The target is an HD domain-containing protein from Bacteroidales.

Target sequence: MTRQDYEAYLERYAEKIEIIRQQAHELHQSVNQIYGDGLPYGYHLDMVVQGVCDYGHLVCAKEDDVLPLFFGSYYHDSIEDARLTYNDVMHVARNLLTEEQALMATEIVYALTNDKGRTRAERAGEKYYAGIRETPYAPFVKLCDRLANTTYSCSAMDSDNTRMKEVYKQEMGHFLQSINAKSDDVRLAVPHEVVLKIAECVIGDIEREERDGTAWWLE

Starting nanobody binder, numbered sequentially: QVQLVESGGGLVQPGGSLRLSCAASGFSFSESAMTWVRQAPGKGPEWIATIYKSGRAFYDDSTKGRFTISRDNAKNTLYLQMTSLKPEDTALYYCAKIRYYFLRGYEGSIQYRGPGTQVTVSS

Modelled complex:
Amino acid sequence: MTRQDYEAYLERYAEKIEIIRQQAHELHQSVNQIYGDGLPYGYHLDMVVQGVCDYGHLVCAKEDDVLPLFFGSYYHDSIEDARLTYNDVMHVARNLLTEEQALMATEIVYALTNDKGRTRAERAGEKYYAGIRETPYAPFVKLCDRLANTTYSCSAMDSDNTRMKEVYKQEMGHFLQSINAKSDDVRLAVPHEVVLKIAECVIGDIEREERDGTAWWLE
Amino acid sequence: QVQLVESGGGLVQPGGSLRLSCAASGFSFSESAMTWVRQAPGKGPEWIATIYKSGRAFYDDSTKGRFTISRDNAKNTLYLQMTSLKPEDTALYYCAKIRYYFLRGYEGSIQYRGPGTQVTVSS
Repeated sequence: MTRQDYEAYLERYAEKIEIIRQQAHELHQSVNQIYGDGLPYGYHLDMVVQGVCDYGHLVCAKEDDVLPLFFGSYYHDSIEDARLTYNDVMHVARNLLTEEQALMATEIVYALTNDKGRTRAERAGEKYYAGIRETPYAPFVKLCDRLANTTYSCSAMDSDNTRMKEVYKQEMGHFLQSINAKSDDVRLAVPHEVVLKIAECVIGDIEREERDGTAWWLE
Repeated sequence: QVQLVESGGGLVQPGGSLRLSCAASGFSFSESAMTWVRQAPGKGPEWIATIYKSGRAFYDDSTKGRFTISRDNAKNTLYLQMTSLKPEDTALYYCAKIRYYFLRGYEGSIQYRGPGTQVTVSS
């Protein structure tokens, strides 16, 4: 949809989006989850949704999908990190959304849940990515999650964040291939504008690395 | 021309109360989401509360229960009732119209803001 139409829908639904935000923040606070250097986990959720505000017009197919997209984005870690089940998420979503919207939102959250595997490599298994590629909006929300994490890592000066920045840079090619549904459905798109925004963070000299061919995934 | 003009700041003792007002003009106040933000010297902006056109209000946990946001659409005026004031509440207080909904730390969420009113809680 156009950026102008998307922004008008965001304003129309702003109060309900704020309710969703407050509930998601309270959920992760109730399990004492932190982000980065002692921040509330809601800090991370707000960074993810900032990407959804800025770029969601590139994937959102219709007005009725705005609320499921924001719910799915705010609740994307609720099963993995905050001890909700699929049915718990569906129940919460029904209180705020239509039945059809609640199903879409819950499917986004479920697709982004990987509670198996003890290592980063195991958690990034093919079943997980296949589920993402099959679920409308899940590739985009995952991309916004990566944007949030890379933006945070680039703003910090300690050695752990520097290491994670290099990990994200080395992973980007495989990551982008893994979430790419190769579909004409706009709701499954991985917008290049977001990839470029991540690249601004994880690549110090984009022009030099493009010239040298070391950042092949920017094309 | 859009204007937001805050008033009601001043010097108050710990435990005291103040009511801030924000007179709005140049836009449809009744259709707008409005917010209060404060900024202490050497610190970043701190969100306090947002009130939507429905009258529903949302608060940051740090001031919840002590501060109350309200609006009078007939007077195009936004209010912040502050009670149980503490020295750490000392700041410049701004009213603002937001674009969508308030994202903590996102400057693009604020469409218009006023010059602010100083609140000083003496210790």

Every structure and effect on binding described here comes from computation, not experiment.

## Round 1: F58→L

How does F58→L stack up against the starting design, the first incumbent?

Prediction: Far behind, so the incumbent stays. In the binder's CDR2, F58 rests against target E18, I19 and Q22. With leucine, the binder cannot be placed reliably, which suggests that this stretch of helix needs the ring's broad surface.

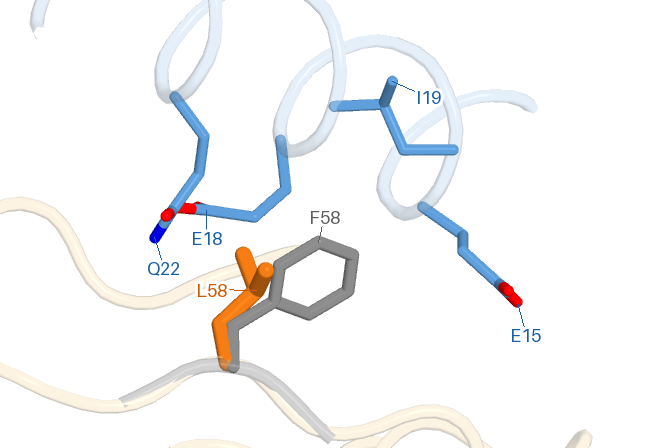
F58→L overlaid on the earlier pose near target E15, E18, I19 and Q22, with the old side chain gray, the new orange and target residues blue. The close-ups each come from a single predicted structure, whose polar contacts are dashed; the text follows the consensus of the predictions, so the two can differ.

## Round 2: F102→Q

Is predicted binding impaired by F102→Q?

Prediction: No, it is preserved, and the incumbent stays. In CDR3, F102 only grazes target E18 and R21, and glutamine finds no lasting contact. There is probably little to lose here.

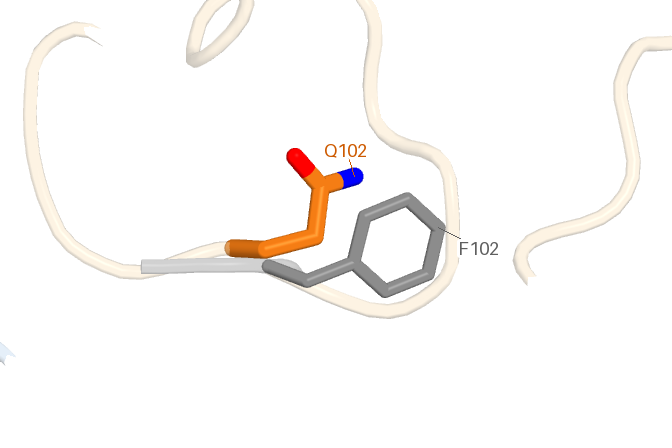
F102→Q, with no target residue close enough to draw.

## Round 3: L103→P

Does L103→P weaken or strengthen the modelled grip?

Prediction: It strengthens it greatly, and the variant becomes the incumbent. In CDR3, leucine touches target Q50, whereas proline nestles against D46, V49 and Q50. Binder Y100 gains a hydrogen bond to target R3, while binder Y101 gains a backbone-to-backbone hydrogen bond with target L10 and packing against E18. Proline's restricted backbone may hold the whole loop in a better-fitting shape.

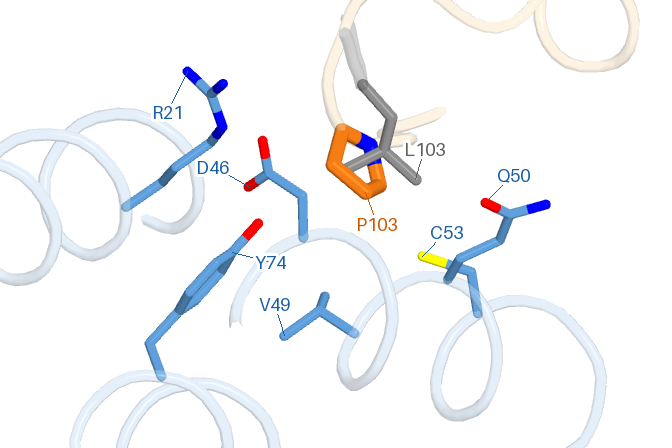
L103→P among target R21, D46, V49, Q50, C53 and Y74.

## Round 4: R56→L

What does R56→L do to computed binding?

Prediction: It leaves it about the same, so R56 stays. This CDR2 arginine leans on target I19, and leucine touches both E15 and I19. The arginine apparently supplies packing that an uncharged side chain can match.

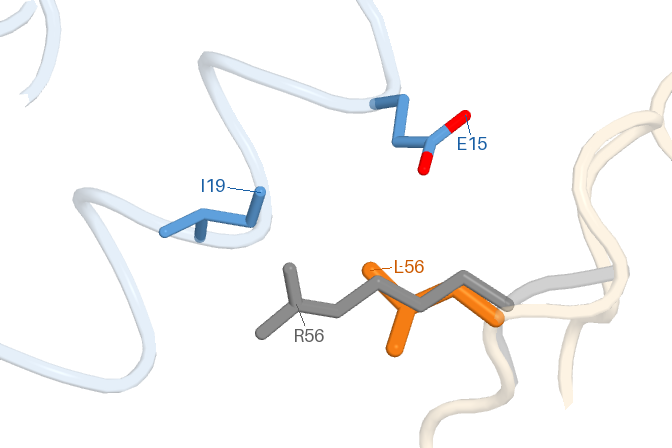
R56→L beside target E15 and I19.

## Round 5: Y101→K

Is Y101→K expected to bind worse than the incumbent?

Prediction: No, they are comparable, and Y101 stays. This CDR3 tyrosine lies among target L10, A14, I17, E18, C53, F70 and Y74, hydrogen bonding to Y74 and the L10 backbone. Lysine gives this up and sits near the similarly charged target R21, while binder Y100 loses target R3 and E7.

Binder R56 gains a salt bridge to target E15, and binder R99 meets target E11. These may compensate, but the contacts do not fully explain the tie.

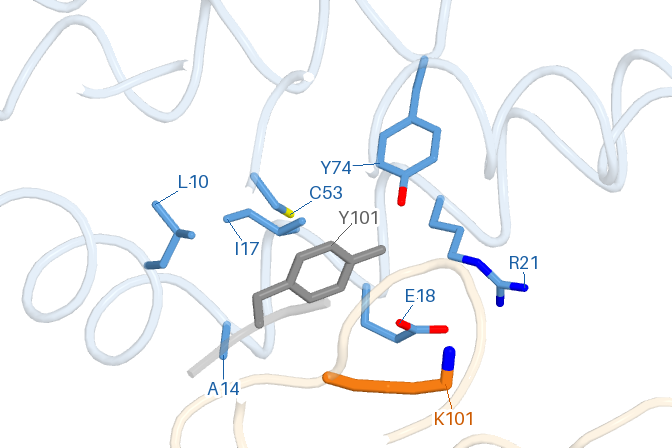
Y101→K among target L10, A14, I17, E18, R21, C53 and Y74.

## Round 6: Y100→G

Does Y100→G leave predicted binding unchanged?

Prediction: No, it falls sharply, and the incumbent stays. In CDR3, Y100 covers target E7, L10 and E11 and hydrogen bonds to R3. Glycine yields no dependable model of the complex, plausibly because it removes that surface and loosens the loop.

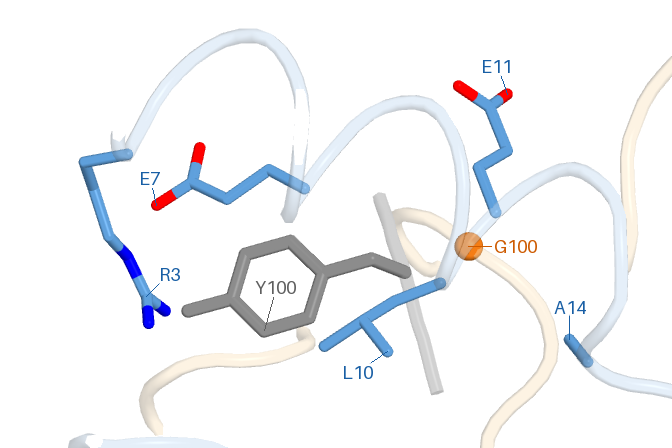
Y100→G overlaid on the earlier pose near target R3, E7, L10, E11 and A14.

## Round 7: Y52→F

How does Y52→F compare with the incumbent?

Prediction: It comes out ahead and is carried forward. Either ring at this CDR2 position sits against target A14, E15 and E18, and binder Y100 loses its hydrogen bond to target R3. The contacts leave the gain unexplained, though removing an unpaired hydroxyl may make the ring easier to bury.

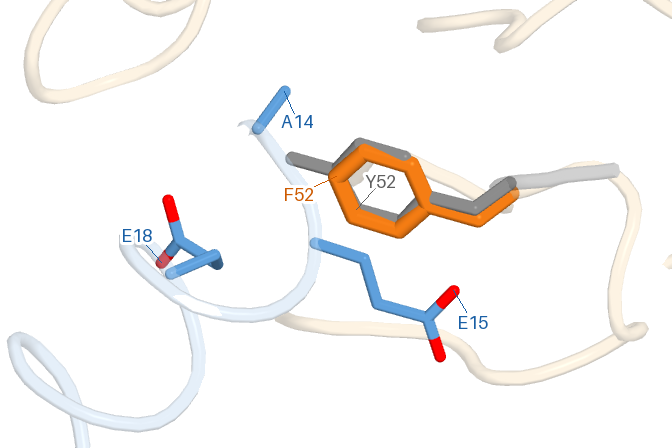
Y52→F against target A14, E15 and E18.

## Round 8: S54→K/Y59→E

Does S54→K/Y59→E impair modelled binding?

Prediction: Yes, and neither substitution is kept. In CDR2, S54 hydrogen bonds to target E15 and Y59 brushes target Q22; neither replacement holds a contact. Binder R56 picks up target E15 and binder Y100 regains target R3, evidently too little to compensate. Losing the serine's bond may matter, but the substitutions' effects cannot be separated.

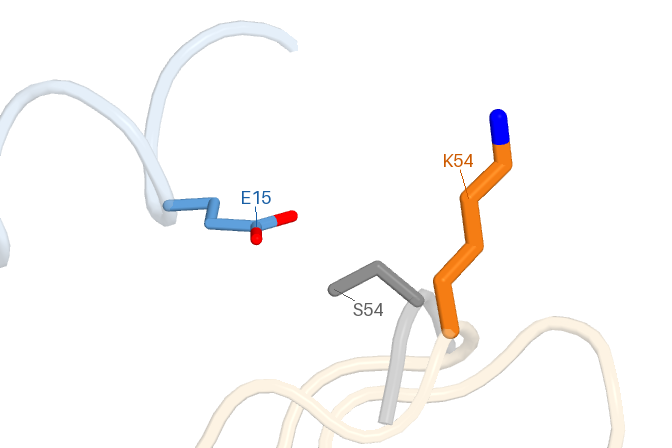
S54→K beside target E15.

## Round 9: I98→L/Y100→G

Does I98→L/Y100→G loosen or tighten the computed grip?

Prediction: It loosens it greatly, so the incumbent stays. Binder I98 has no stable target contact, while binder Y100 covers target E7, L10 and E11. The variant has no trustworthy placement. Y100→G alone does similar damage in round 6, so it probably suffices here; the effect of I98→L is unknown.

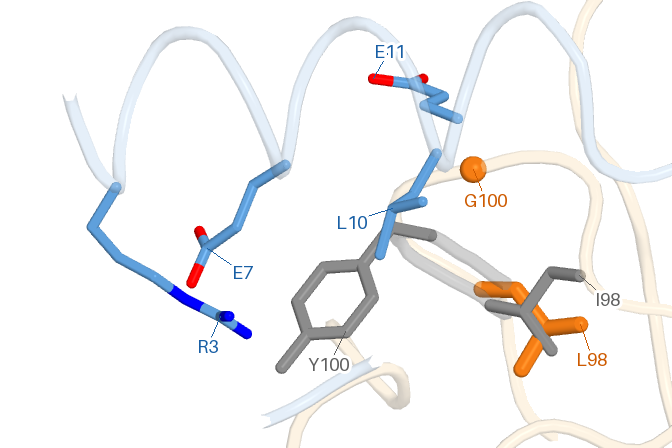
I98→L/Y100→G overlaid on the earlier pose near target R3, E7, L10 and E11.

## Round 10: Y100→Q

What effect does Y100→Q have on predicted binding?

Prediction: It impairs it severely, and Y100 stays. Glutamine keeps target E7 but loses L10 and E11. Neighbouring binder Y101 also loses its backbone bond with target L10 and its packing on Y74. The ring at 100 may both cover the helix and steady its neighbour.

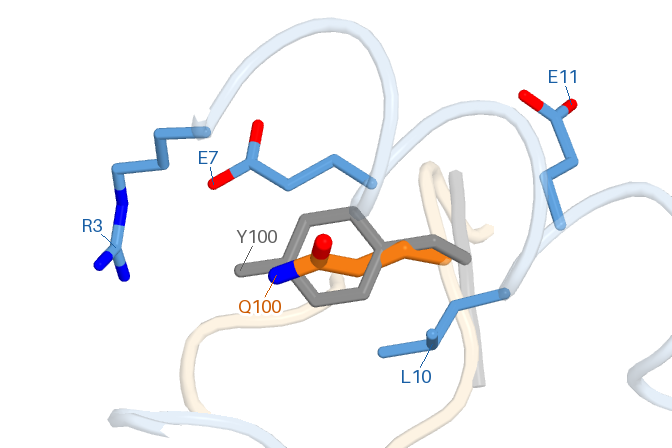
Y100→Q beside target R3, E7, L10 and E11.

## Round 11: F102→V/R104→P

Is F102→V/R104→P modelled as a worse binder than the incumbent?

Prediction: No, it is better, and both substitutions are kept. Binder F102 by now rests on target Q50 and C53, as does valine. Binder R104 forms a salt bridge with target D46 but lies near the positive R21; proline instead packs against target E18 and R21.

Binder Y101 gains a hydrogen bond to target E18 while losing packing on C53, F70 and Y74, and binder Y106 gains target Q50. Less repulsion and a stiffer CDR3 are plausible reasons, but neither substitution is tested alone.

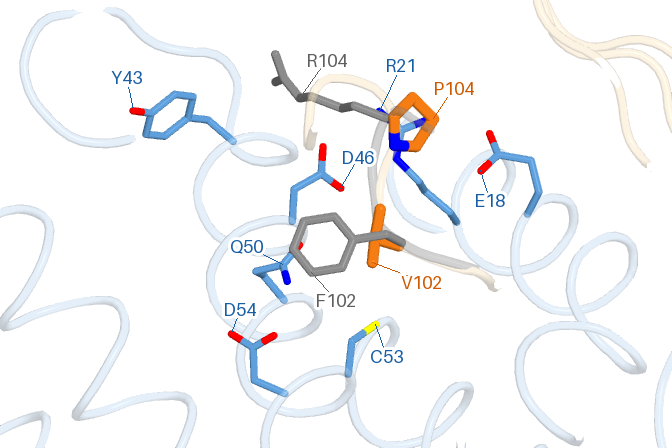
F102→V/R104→P among target E18, R21, Y43, D46, Q50, C53 and D54.

## Round 12: P103→W

Is computed binding unchanged by P103→W?

Prediction: No, it drops steeply, so P103 stays. Proline fits against target D46, V49 and Q50. Tryptophan keeps D46 and reaches target R21 but abandons V49 and Q50. Its bulk probably fits poorly, and it lacks proline's backbone restraint.

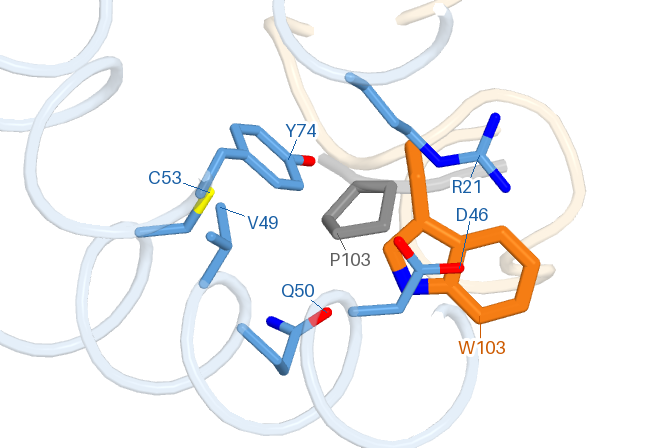
P103→W among target R21, D46, V49, Q50, C53 and Y74.

## Round 13: Y100→N

How does Y100→N measure up to the incumbent?

Prediction: It falls behind and is dropped. Like tyrosine, asparagine touches target E7, L10 and E11, and binder Y101 even regains packing on target C53, F70 and Y74. These contacts do not account for the loss; a small polar amide may simply cover the patch less well than a ring.

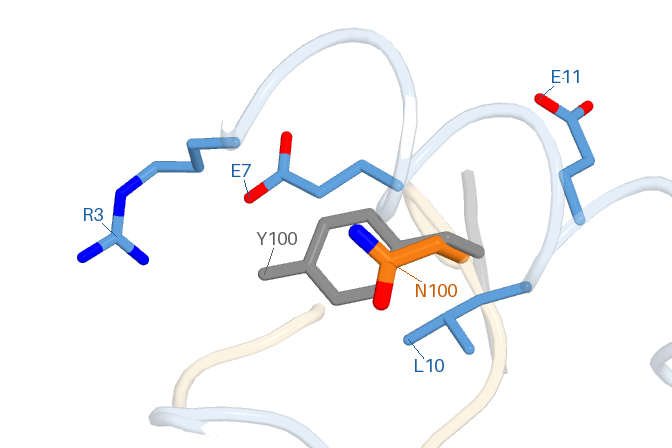
Y100→N beside target R3, E7, L10 and E11.

## Round 14: S54→T

Does predicted binding suffer with S54→T?

Prediction: No, it is preserved, and S54 stays. Threonine retains the hydrogen bond to target E15 and adds packing there. Binder Y101 gains target F70, while binder K97 loses its salt bridge to target E11. Either small hydroxyl side chain seems to serve.

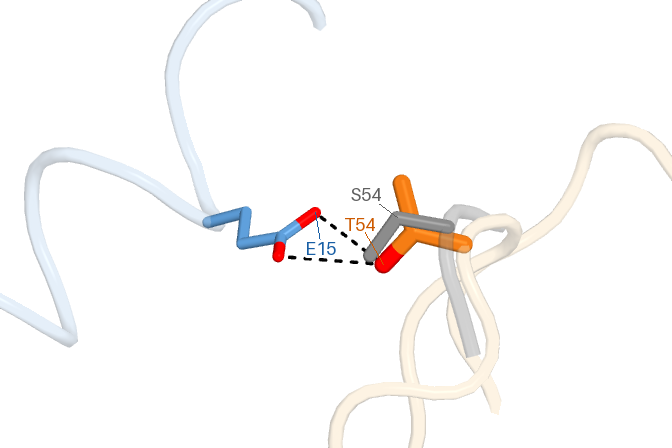
S54→T beside target E15.

## Round 15: R99→K/Y101→F

Does R99→K/Y101→F weaken or strengthen the modelled grip?

Prediction: It weakens it greatly, and the incumbent stays. Binder R99 only skims target E11, whereas lysine forms a salt bridge with target E7. Phenylalanine at 101 keeps target A14, I17 and E18 and adds R21, but loses packing on L10 and the hydrogen bonds to E18, Y74 and the L10 backbone. Binder P104 also loses target E18.

The missing hydroxyl may contribute, but lysine at 101 is tolerated in an earlier incumbent, and neither of these substitutions is tested alone.

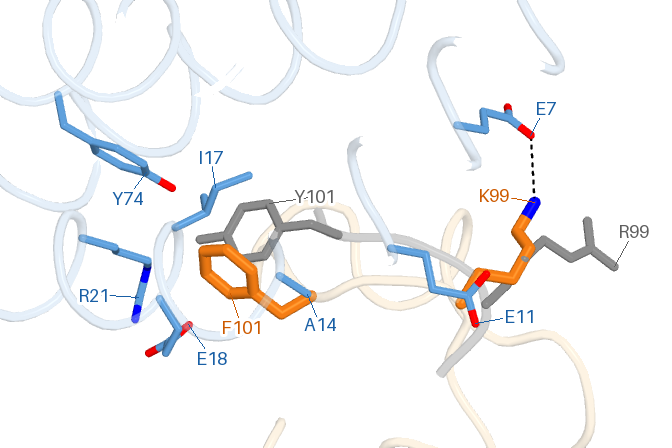
R99→K/Y101→F among target E7, E11, A14, I17, E18, R21 and Y74.

## What the predictions favor

The best design carries Y52→F/F102→V/L103→P/R104→P. Its modelled interface is confident, and it is predicted to bind far better than the start.

Final sequence: QVQLVESGGGLVQPGGSLRLSCAASGFSFSESAMTWVRQAPGKGPEWIATIFKSGRAFYDDSTKGRFTISRDNAKNTLYLQMTSLKPEDTALYYCAKIRYYVPPGYEGSIQYRGPGTQVTVSS

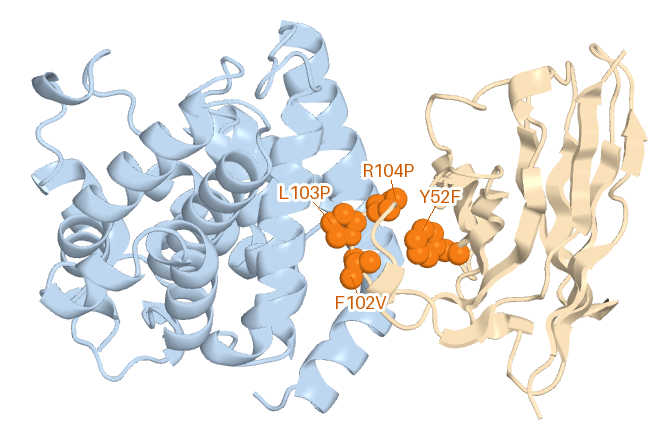
The final complex, with the target pale blue, the binder pale orange and side chains that differ from the start as orange spheres.

The predictions favor aromatic rings along the target's helical surface from E7 to Q22: binder F52, F58 and especially Y100. A small hydroxyl side chain at binder 54 suits target E15. Binder Y101 makes extensive contacts, though its tie with lysine shows that these alone do not prove a residue essential.

Against target D46, V49 and Q50, proline at binder 103 gives the clearest gain, and binder V102 and P104 are favored as a pair. Binder 56 accepts arginine or leucine.

The predictions argue against leucine at binder 58, glycine or amides at 100, tryptophan at 103, and the combinations S54→K/Y59→E and R99→K/Y101→F.